# Substitutions in a nanobody against palmitoyl-protein hydrolase

The target is a palmitoyl-protein hydrolase from Hymenoptera, possibly a single domain of it.

Target sequence: MSAAIRLSKGTIVSAANKHNATVIFFHGSGDTGENVRQWVDLLNKRELNFPHIKLMYPTAPSQPYTPNGGEISTVWFDRKAININVPEVRESIDSICKLASELIDQEVANGIPYNRIVVGGFSMGGALALHLAYRFKTSLAGCFAMSSFLNKNSLVYEALKNNNSTSAPPLIQFHGLRDELVPPAWGTETYKTLTDLDVKAEFVTLPNAFHELTRTEIQRLKEWILNVLPEKE

Starting nanobody: QVQLQESGGGLVQPGGSLRLSCAASGFTSESELLYWVRQAPEKGLEWVSTISGDDGRTYYKDSVKGRFTVSRDNAKNTLYLQMNSLKPEDAAQYYCATGGISGLGPHARGQGTQVTVSS

The two are predicted to dock like this:
Amino acid sequence: MSAAIRLSKGTIVSAANKHNATVIFFHGSGDTGENVRQWVDLLNKRELNFPHIKLMYPTAPSQPYTPNGGEISTVWFDRKAININVPEVRESIDSICKLASELIDQEVANGIPYNRIVVGGFSMGGALALHLAYRFKTSLAGCFAMSSFLNKNSLVYEALKNNNSTSAPPLIQFHGLRDELVPPAWGTETYKTLTDLDVKAEFVTLPNAFHELTRTEIQRLKEWILNVLPEKE
Amino acid sequence: QVQLQESGGGLVQPGGSLRLSCAASGFTSESELLYWVRQAPEKGLEWVSTISGDDGRTYYKDSVKGRFTVSRDNAKNTLYLQMNSLKPEDAAQYYCATGGISGLGPHARGQGTQVTVSS
């Protein structure tokens, strides 16, 4: 039997009451679903949960990662460098997007419509979420990206230009103004390019944040999630 | 700019104690989360403990709860990790950090201090 590559559902936080919506949160490079869940919960000062929303925190497969000298790491996709000016590695991104799409399709098969599913993430995980929401599953309820960027000639932009879309999923972006790994200018350029392509987006900056999640953005994300995934439908 | 420097690691026997220090400069201590994370050989980074600058609350990974104590001295701008009842599985390079595991880069953590536990 071949070792089929499948994306684990990772750590799950069940809906406290009736599950009728799902959020998938993708971690940053070198992390795990369990660890990013713990990070989110620490910032929230309690378990992040909702009456009607299941949260899923998948863990990336281990693979060589070019920016750290080819060392094995839990990353969603490879890239030539952490730099907005280099091309995306299409085969790597498309490979993980197919696996993550299967995860979304399983939620739909279990009774959660596409328009009751939100995807998002931190850093590279936010970039994955952007590819999912705007290239692979264009009927999702929304997308969030935290300290993330898309490369200048991203496949996301190509897909949006070629799409006869009447509406793309709404977006919220967050970015620390002191981020030295992913400069806020890259987040700003991503935001402007997406809004120029008619994505309805909000952009929240955090003046004192580095490349990190903060309590402020978790609080704001919670509000945004409830707006796009209201309890009563 | 934020600078972090860890110290206090070393070799101890199982059951022993160590106190790690993290000297921090370039940020205020009242509004920031400060983390202890560790990395064992051939393993990923693992969260250990956090202290909140705004309310002083402390948080611990279950496997260290009751054995480790995180604290800070605001006058010295120093973070501490008191480690008691050390086990072989606690052996690792320990870092203090201003961000969680996904956000670790050179500005977010120090160079680390090695803790070795062997009989």

Numbering is sequential along each chain. The site on the target includes a helix bearing N35, W39, L42 and L43, the strand residue F122, and loops around D31 and F210. All structures and binding outcomes here are predictions from modelled complexes, not measurements.

## Step 1: H to Y at position 107

Binder H107, in CDR3, grazes target E180. What does tyrosine do here?

Result: Computed binding goes down, and the starting design remains the current lead. No reliable pose emerges to explain why.

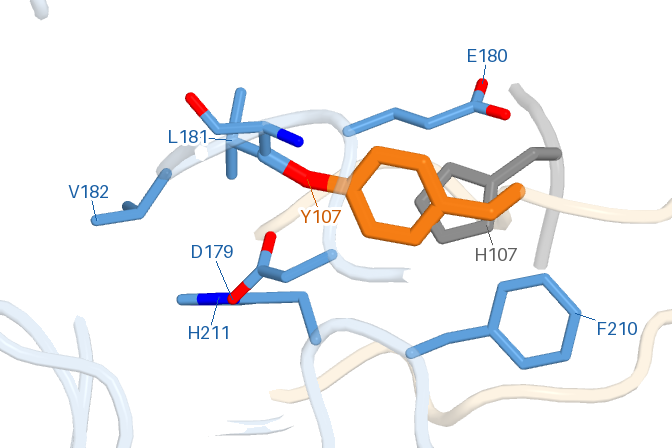
H to Y at position 107, with the old side chain gray, the new one orange, and target residues including E180 and L181 blue. Dashes in these pictures mark polar contacts in a single prediction; the text counts only contacts that most of the models share.

## Step 2: D to Y at position 54, S to F at position 102

Binder D54, in CDR2, forms a salt bridge with target K45, while S102, in CDR3, hydrogen-bonds to target G28 and D31. How do two aromatic replacements fare?

Result: The pair scores below the current lead, and its placement is uncertain. Lost polar contacts could be responsible, but neither substitution is tested alone.

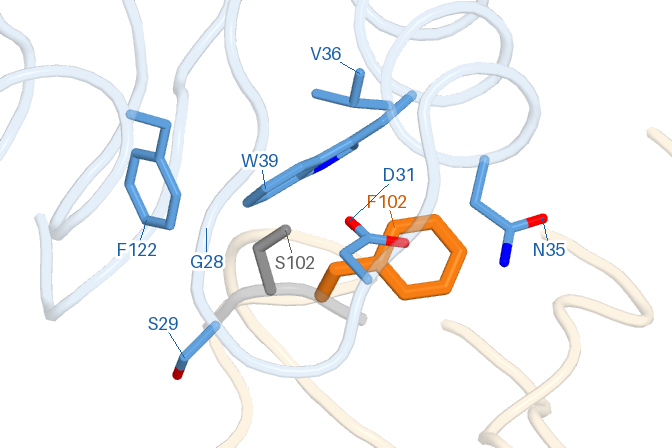
S to F at position 102, overlaid on the earlier pose near target G28, D31 and W39.

## Step 3: G to V at position 99

Binder G99, in CDR3, lightly contacts target W39. What follows from adding a side chain?

Result: The variant is predicted to bind far more tightly and becomes the current lead. V99 rests against target E212, binder Q1 meets target F210, and binder D54 gains a salt bridge to target R215. Valine may fill a gap and steady the loop.

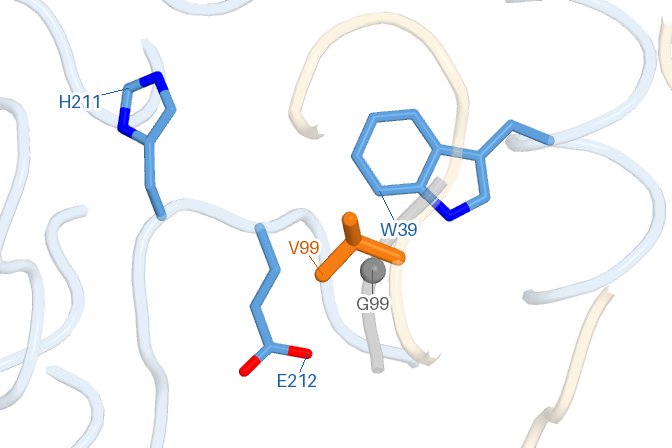
G to V at position 99, with target W39, H211 and E212.

## Step 4: S to D at position 31

Binder S31, in CDR1, brushes target E212. How is a negative charge received?

Result: The modelled interaction gets stronger, and the substitution is kept. Binder D31 lies against target T214 and R215 and hydrogen-bonds to the R215 backbone. These contacts apparently outweigh repulsion from nearby E212.

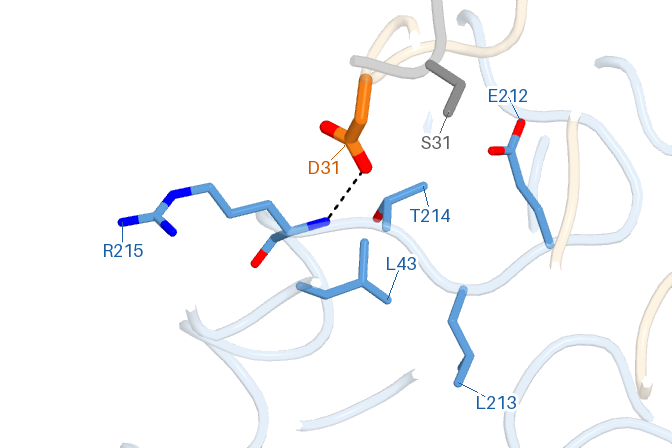
S to D at position 31, with target E212, T214 and R215.

## Step 5: F to N at position 27, E to D at position 32

In the binder's CDR1, F27 leans on target F210, while E32 has no lasting target contact. What happens when both shrink?

Result: Computed binding goes up, and both substitutions carry forward. N27 only skims target R178, and D32 makes no steady contact. Elsewhere, binder E30 gains a backbone hydrogen bond to target E212, and binder P106 settles against target P67 and I82. The benefit may be indirect and cannot be assigned to either substitution.

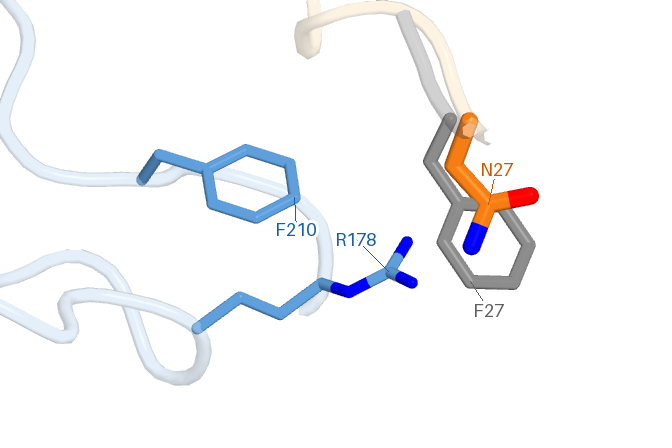
F to N at position 27, with target R178 and F210.

## Step 6: G to I at position 103

Binder G103, in CDR3, sits just within reach of target W39, F122 and H211. Does isoleucine suit this spot?

Result: It comes out far behind in the prediction. I103 contacts target H211, but backbone hydrogen bonds from binder E30 to target E212 and binder W47 to target N35 disappear. The added bulk probably shifts the nanobody.

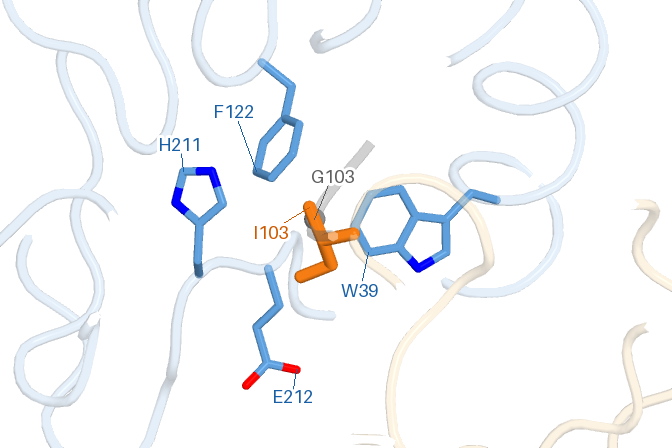
G to I at position 103, with target W39, F122 and H211.

## Step 7: G to R at position 100, I to S at position 101

In the binder's CDR3, G100 grazes target W39, and I101 lies against target D31 and N35. What does a more polar pair do?

Result: Predicted binding falls sharply, with no dependable pose. Crowding by arginine or the loss of isoleucine's packing could contribute.

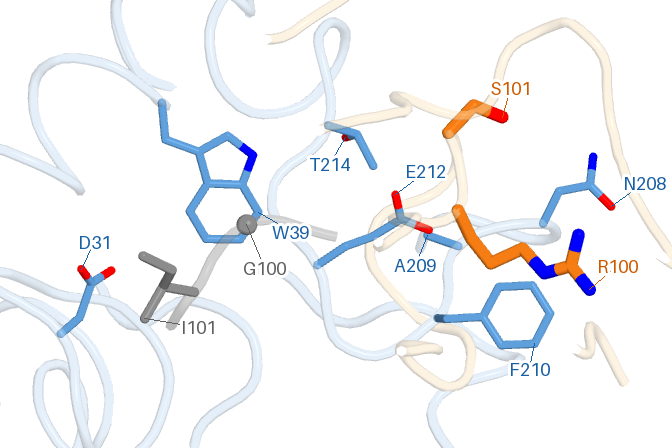
G to R at position 100 and I to S at position 101, overlaid on the earlier pose near target D31, W39 and E212.

## Step 8: R to G at position 57, H to W at position 107

Binder R57, in CDR2, brushes target K45, and binder H107 now skims target P67. How does shrinking one and enlarging the other play out?

Result: The modelled interaction gets weaker. W107 meets target E180 and L181, and binder Q1 hydrogen-bonds to E180, but binder P106 leaves target P67, N68 and I82. That trade may be unfavorable, though the two substitutions' effects are not separated.

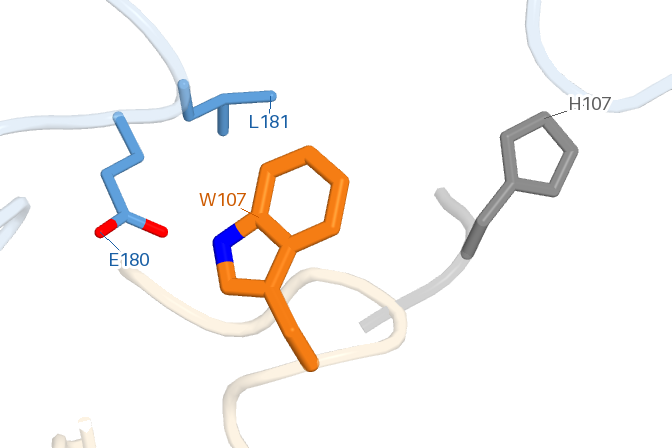
H to W at position 107 near target E180 and L181, with the old binder overlaid on the new pose.

## Step 9: R to P at position 57

Binder R57 has only marginal contact with target K45. What does proline change?

Result: This variant scores below the current lead. P57 has no persistent target contact, and its rigid ring may distort CDR2.

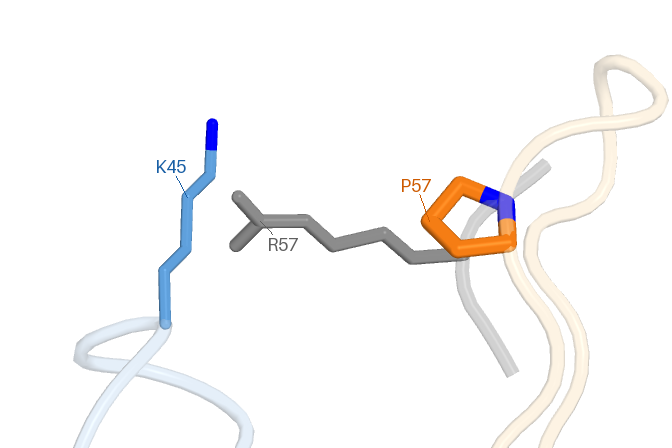
R to P at position 57, with target K45.

## Step 10: P to H at position 106

Binder P106, in CDR3, nestles against target P67, N68 and I82. How does histidine compare?

Result: The variant is predicted to bind far more weakly and cannot be placed reliably. Proline's compact ring probably fits this largely nonpolar patch while holding the loop's shape.

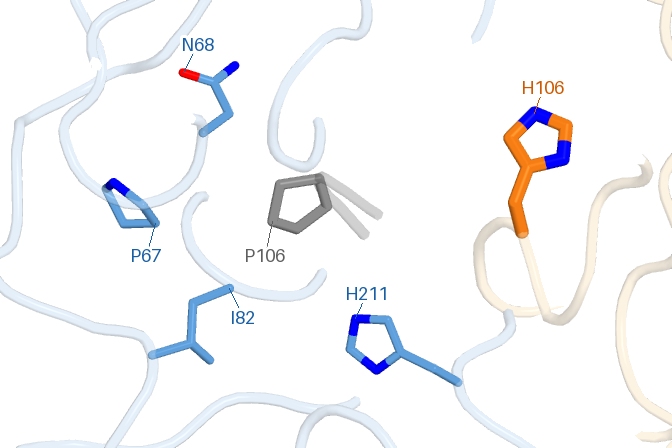
P to H at position 106, overlaid on the earlier pose near target P67, N68 and I82.

## Step 11: R to Y at position 57

Binder R57 just reaches target K45. What does an aromatic ring do instead?

Result: Computed binding is about the same, and the current lead stays. Y57 makes no steady target contact, suggesting that arginine's contact matters little and that proline's penalty comes from the backbone.

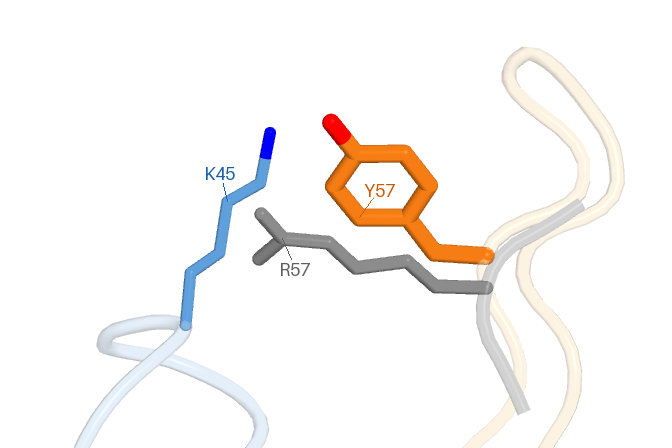
R to Y at position 57, with target K45.

## Step 12: S to I at position 102

Binder S102 hydrogen-bonds to target D31 and the G28 backbone, and sits against target W39 and F122. How does a nonpolar side chain fare?

Result: It scores far below the current lead, without a trustworthy pose. Isoleucine lacks the hydroxyl and may also be too large.

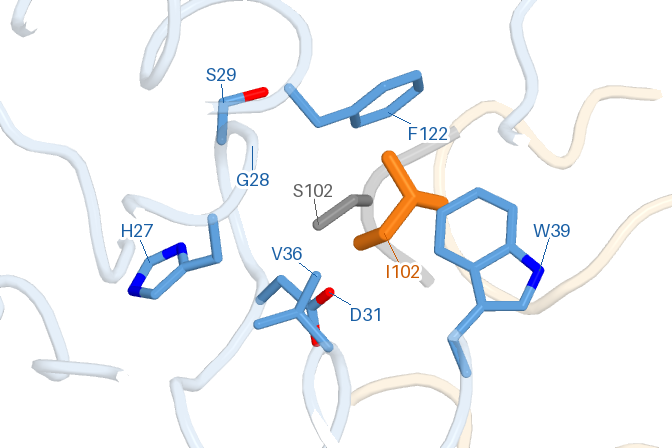
S to I at position 102, with target G28, D31, W39 and F122.

## Step 13: N to D at position 27, L to Q at position 33

In the binder's CDR1, N27 skims target R178, and L33 lightly contacts target L42, L43 and R215. What comes of adding charge and polarity?

Result: The modelled interaction gets much weaker. D27 forms a salt bridge with R178 and meets target F210, binder D54 pairs with target K45, and Q33 still grazes L42 and L43. However, binder E30 and W47 lose their backbone hydrogen bonds, and binder S102 loses its packing against target G28. The new salt bridges seem not to compensate, and neither substitution can be singled out.

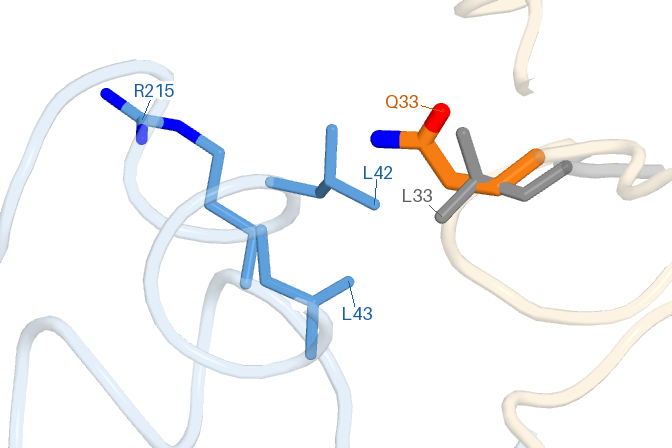
L to Q at position 33, with target L42, L43 and R215.

## Step 14: D to N at position 31

Binder D31 contacts target T214 and R215, close to the similarly charged E212. What happens when its charge is removed?

Result: Computed binding goes down. N31 hydrogen-bonds to E212 in place of the T214 and R215 contacts, and binder E30 and W47 lose their backbone hydrogen bonds. Aspartate probably suits the R215 backbone better.

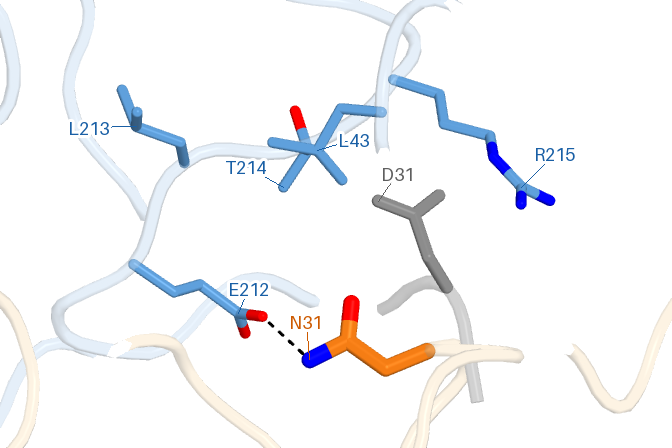
D to N at position 31, with target E212, T214 and R215.

## Step 15: Y to V at position 35

Binder Y35, in CDR1, lies against target W39 and hydrogen-bonds to it. How does valine compare?

Result: Valine comes out far behind in the prediction, and no convincing pose is found. It cannot supply the hydrogen bond and is probably too short to reach W39.

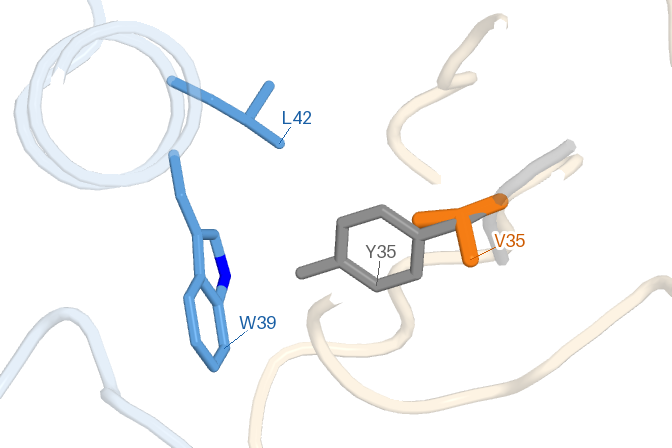
Y to V at position 35, with target W39 and L42.

## Step 16: S to T at position 102

Binder S102 contacts target G28, D31, W39 and F122. What does one extra methyl group do?

Result: The variant is predicted to bind far more weakly. T102 keeps one hydrogen bond to target D31 but loses the other, along with the G28 hydrogen bond and W39 contact. Binder Y35 also stops packing against W39. Together with the phenylalanine and isoleucine variants, this suggests very limited room.

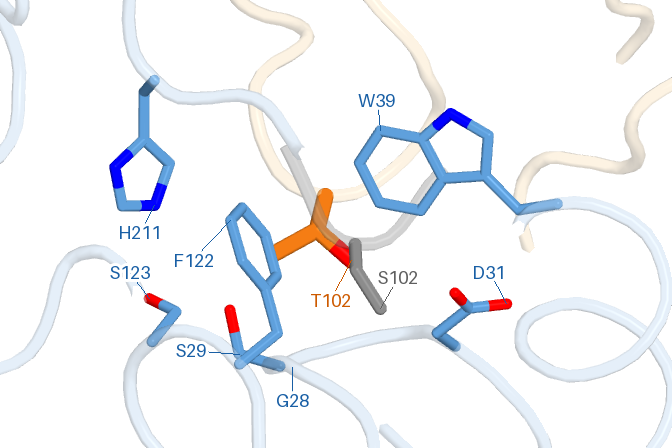
S to T at position 102, with target G28, D31, W39 and F122.

## Step 17: D to W at position 31, P to M at position 106

Binder D31 engages target T214 and R215, while binder P106 rests on target P67, N68 and I82. What do larger hydrophobic residues bring?

Result: Computed binding drops steeply. W31 finds no steady contact, M106 retains only I82, and binder E30 loses contacts with target N208, A209 and E212. Gains between binder L33 and target L43, and binder D54 and target K45, appear insufficient. Either substitution could be responsible.

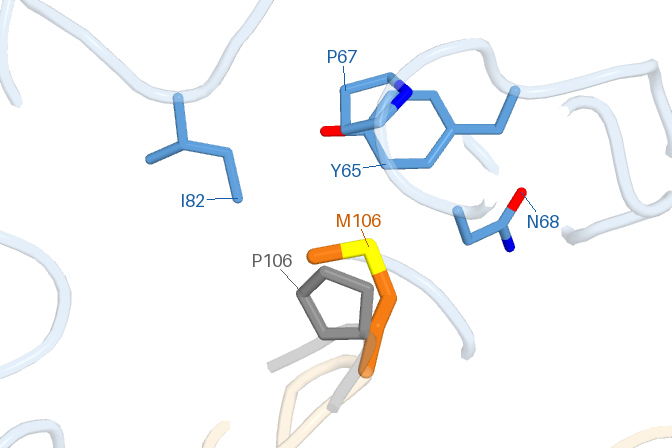
P to M at position 106, with target P67, N68 and I82.

## The final design

The best design is the lead from step 5, which scores far above the start. It carries F to N at position 27, S to D at position 31, E to D at position 32 and G to V at position 99.

Final sequence: QVQLQESGGGLVQPGGSLRLSCAASGNTSEDDLLYWVRQAPEKGLEWVSTISGDDGRTYYKDSVKGRFTVSRDNAKNTLYLQMNSLKPEDAAQYYCATVGISGLGPHARGQGTQVTVSS

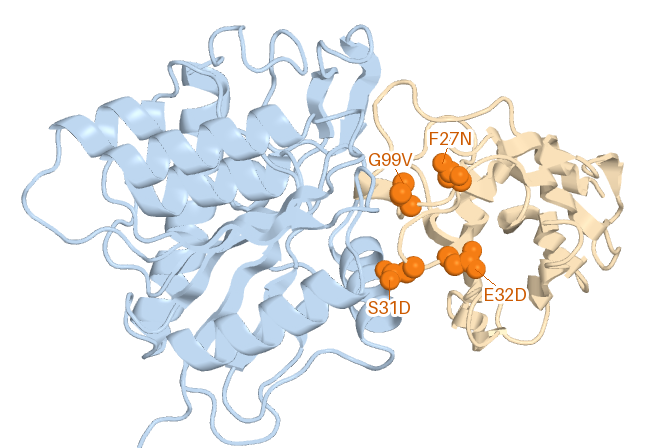
The final complex, with the target pale blue, the binder pale orange, and side chains that differ from the start as orange spheres.

## What this target wants from a binder

In the binder's CDR3, the predictions favor valine at 99 against target E212, a small serine at 102 bonding to target G28 and D31, glycine at 103, and proline at 106 on target P67, N68 and I82. They also favor keeping binder G100 and I101, tested only as a pair.

In CDR1, they favor aspartate at 31 beside target R215 and tyrosine at 35 against target W39. Binder W47, T50 and Y59 cover target L42, and binder D54 pairs with R215, though their individual contributions are untested. Binder position 57 accepts arginine or tyrosine.

The predictions disfavor added bulk at binder positions 102 and 103, proline at 57, and substitutions that gain local contacts while losing the backbone hydrogen bonds of binder E30 and W47.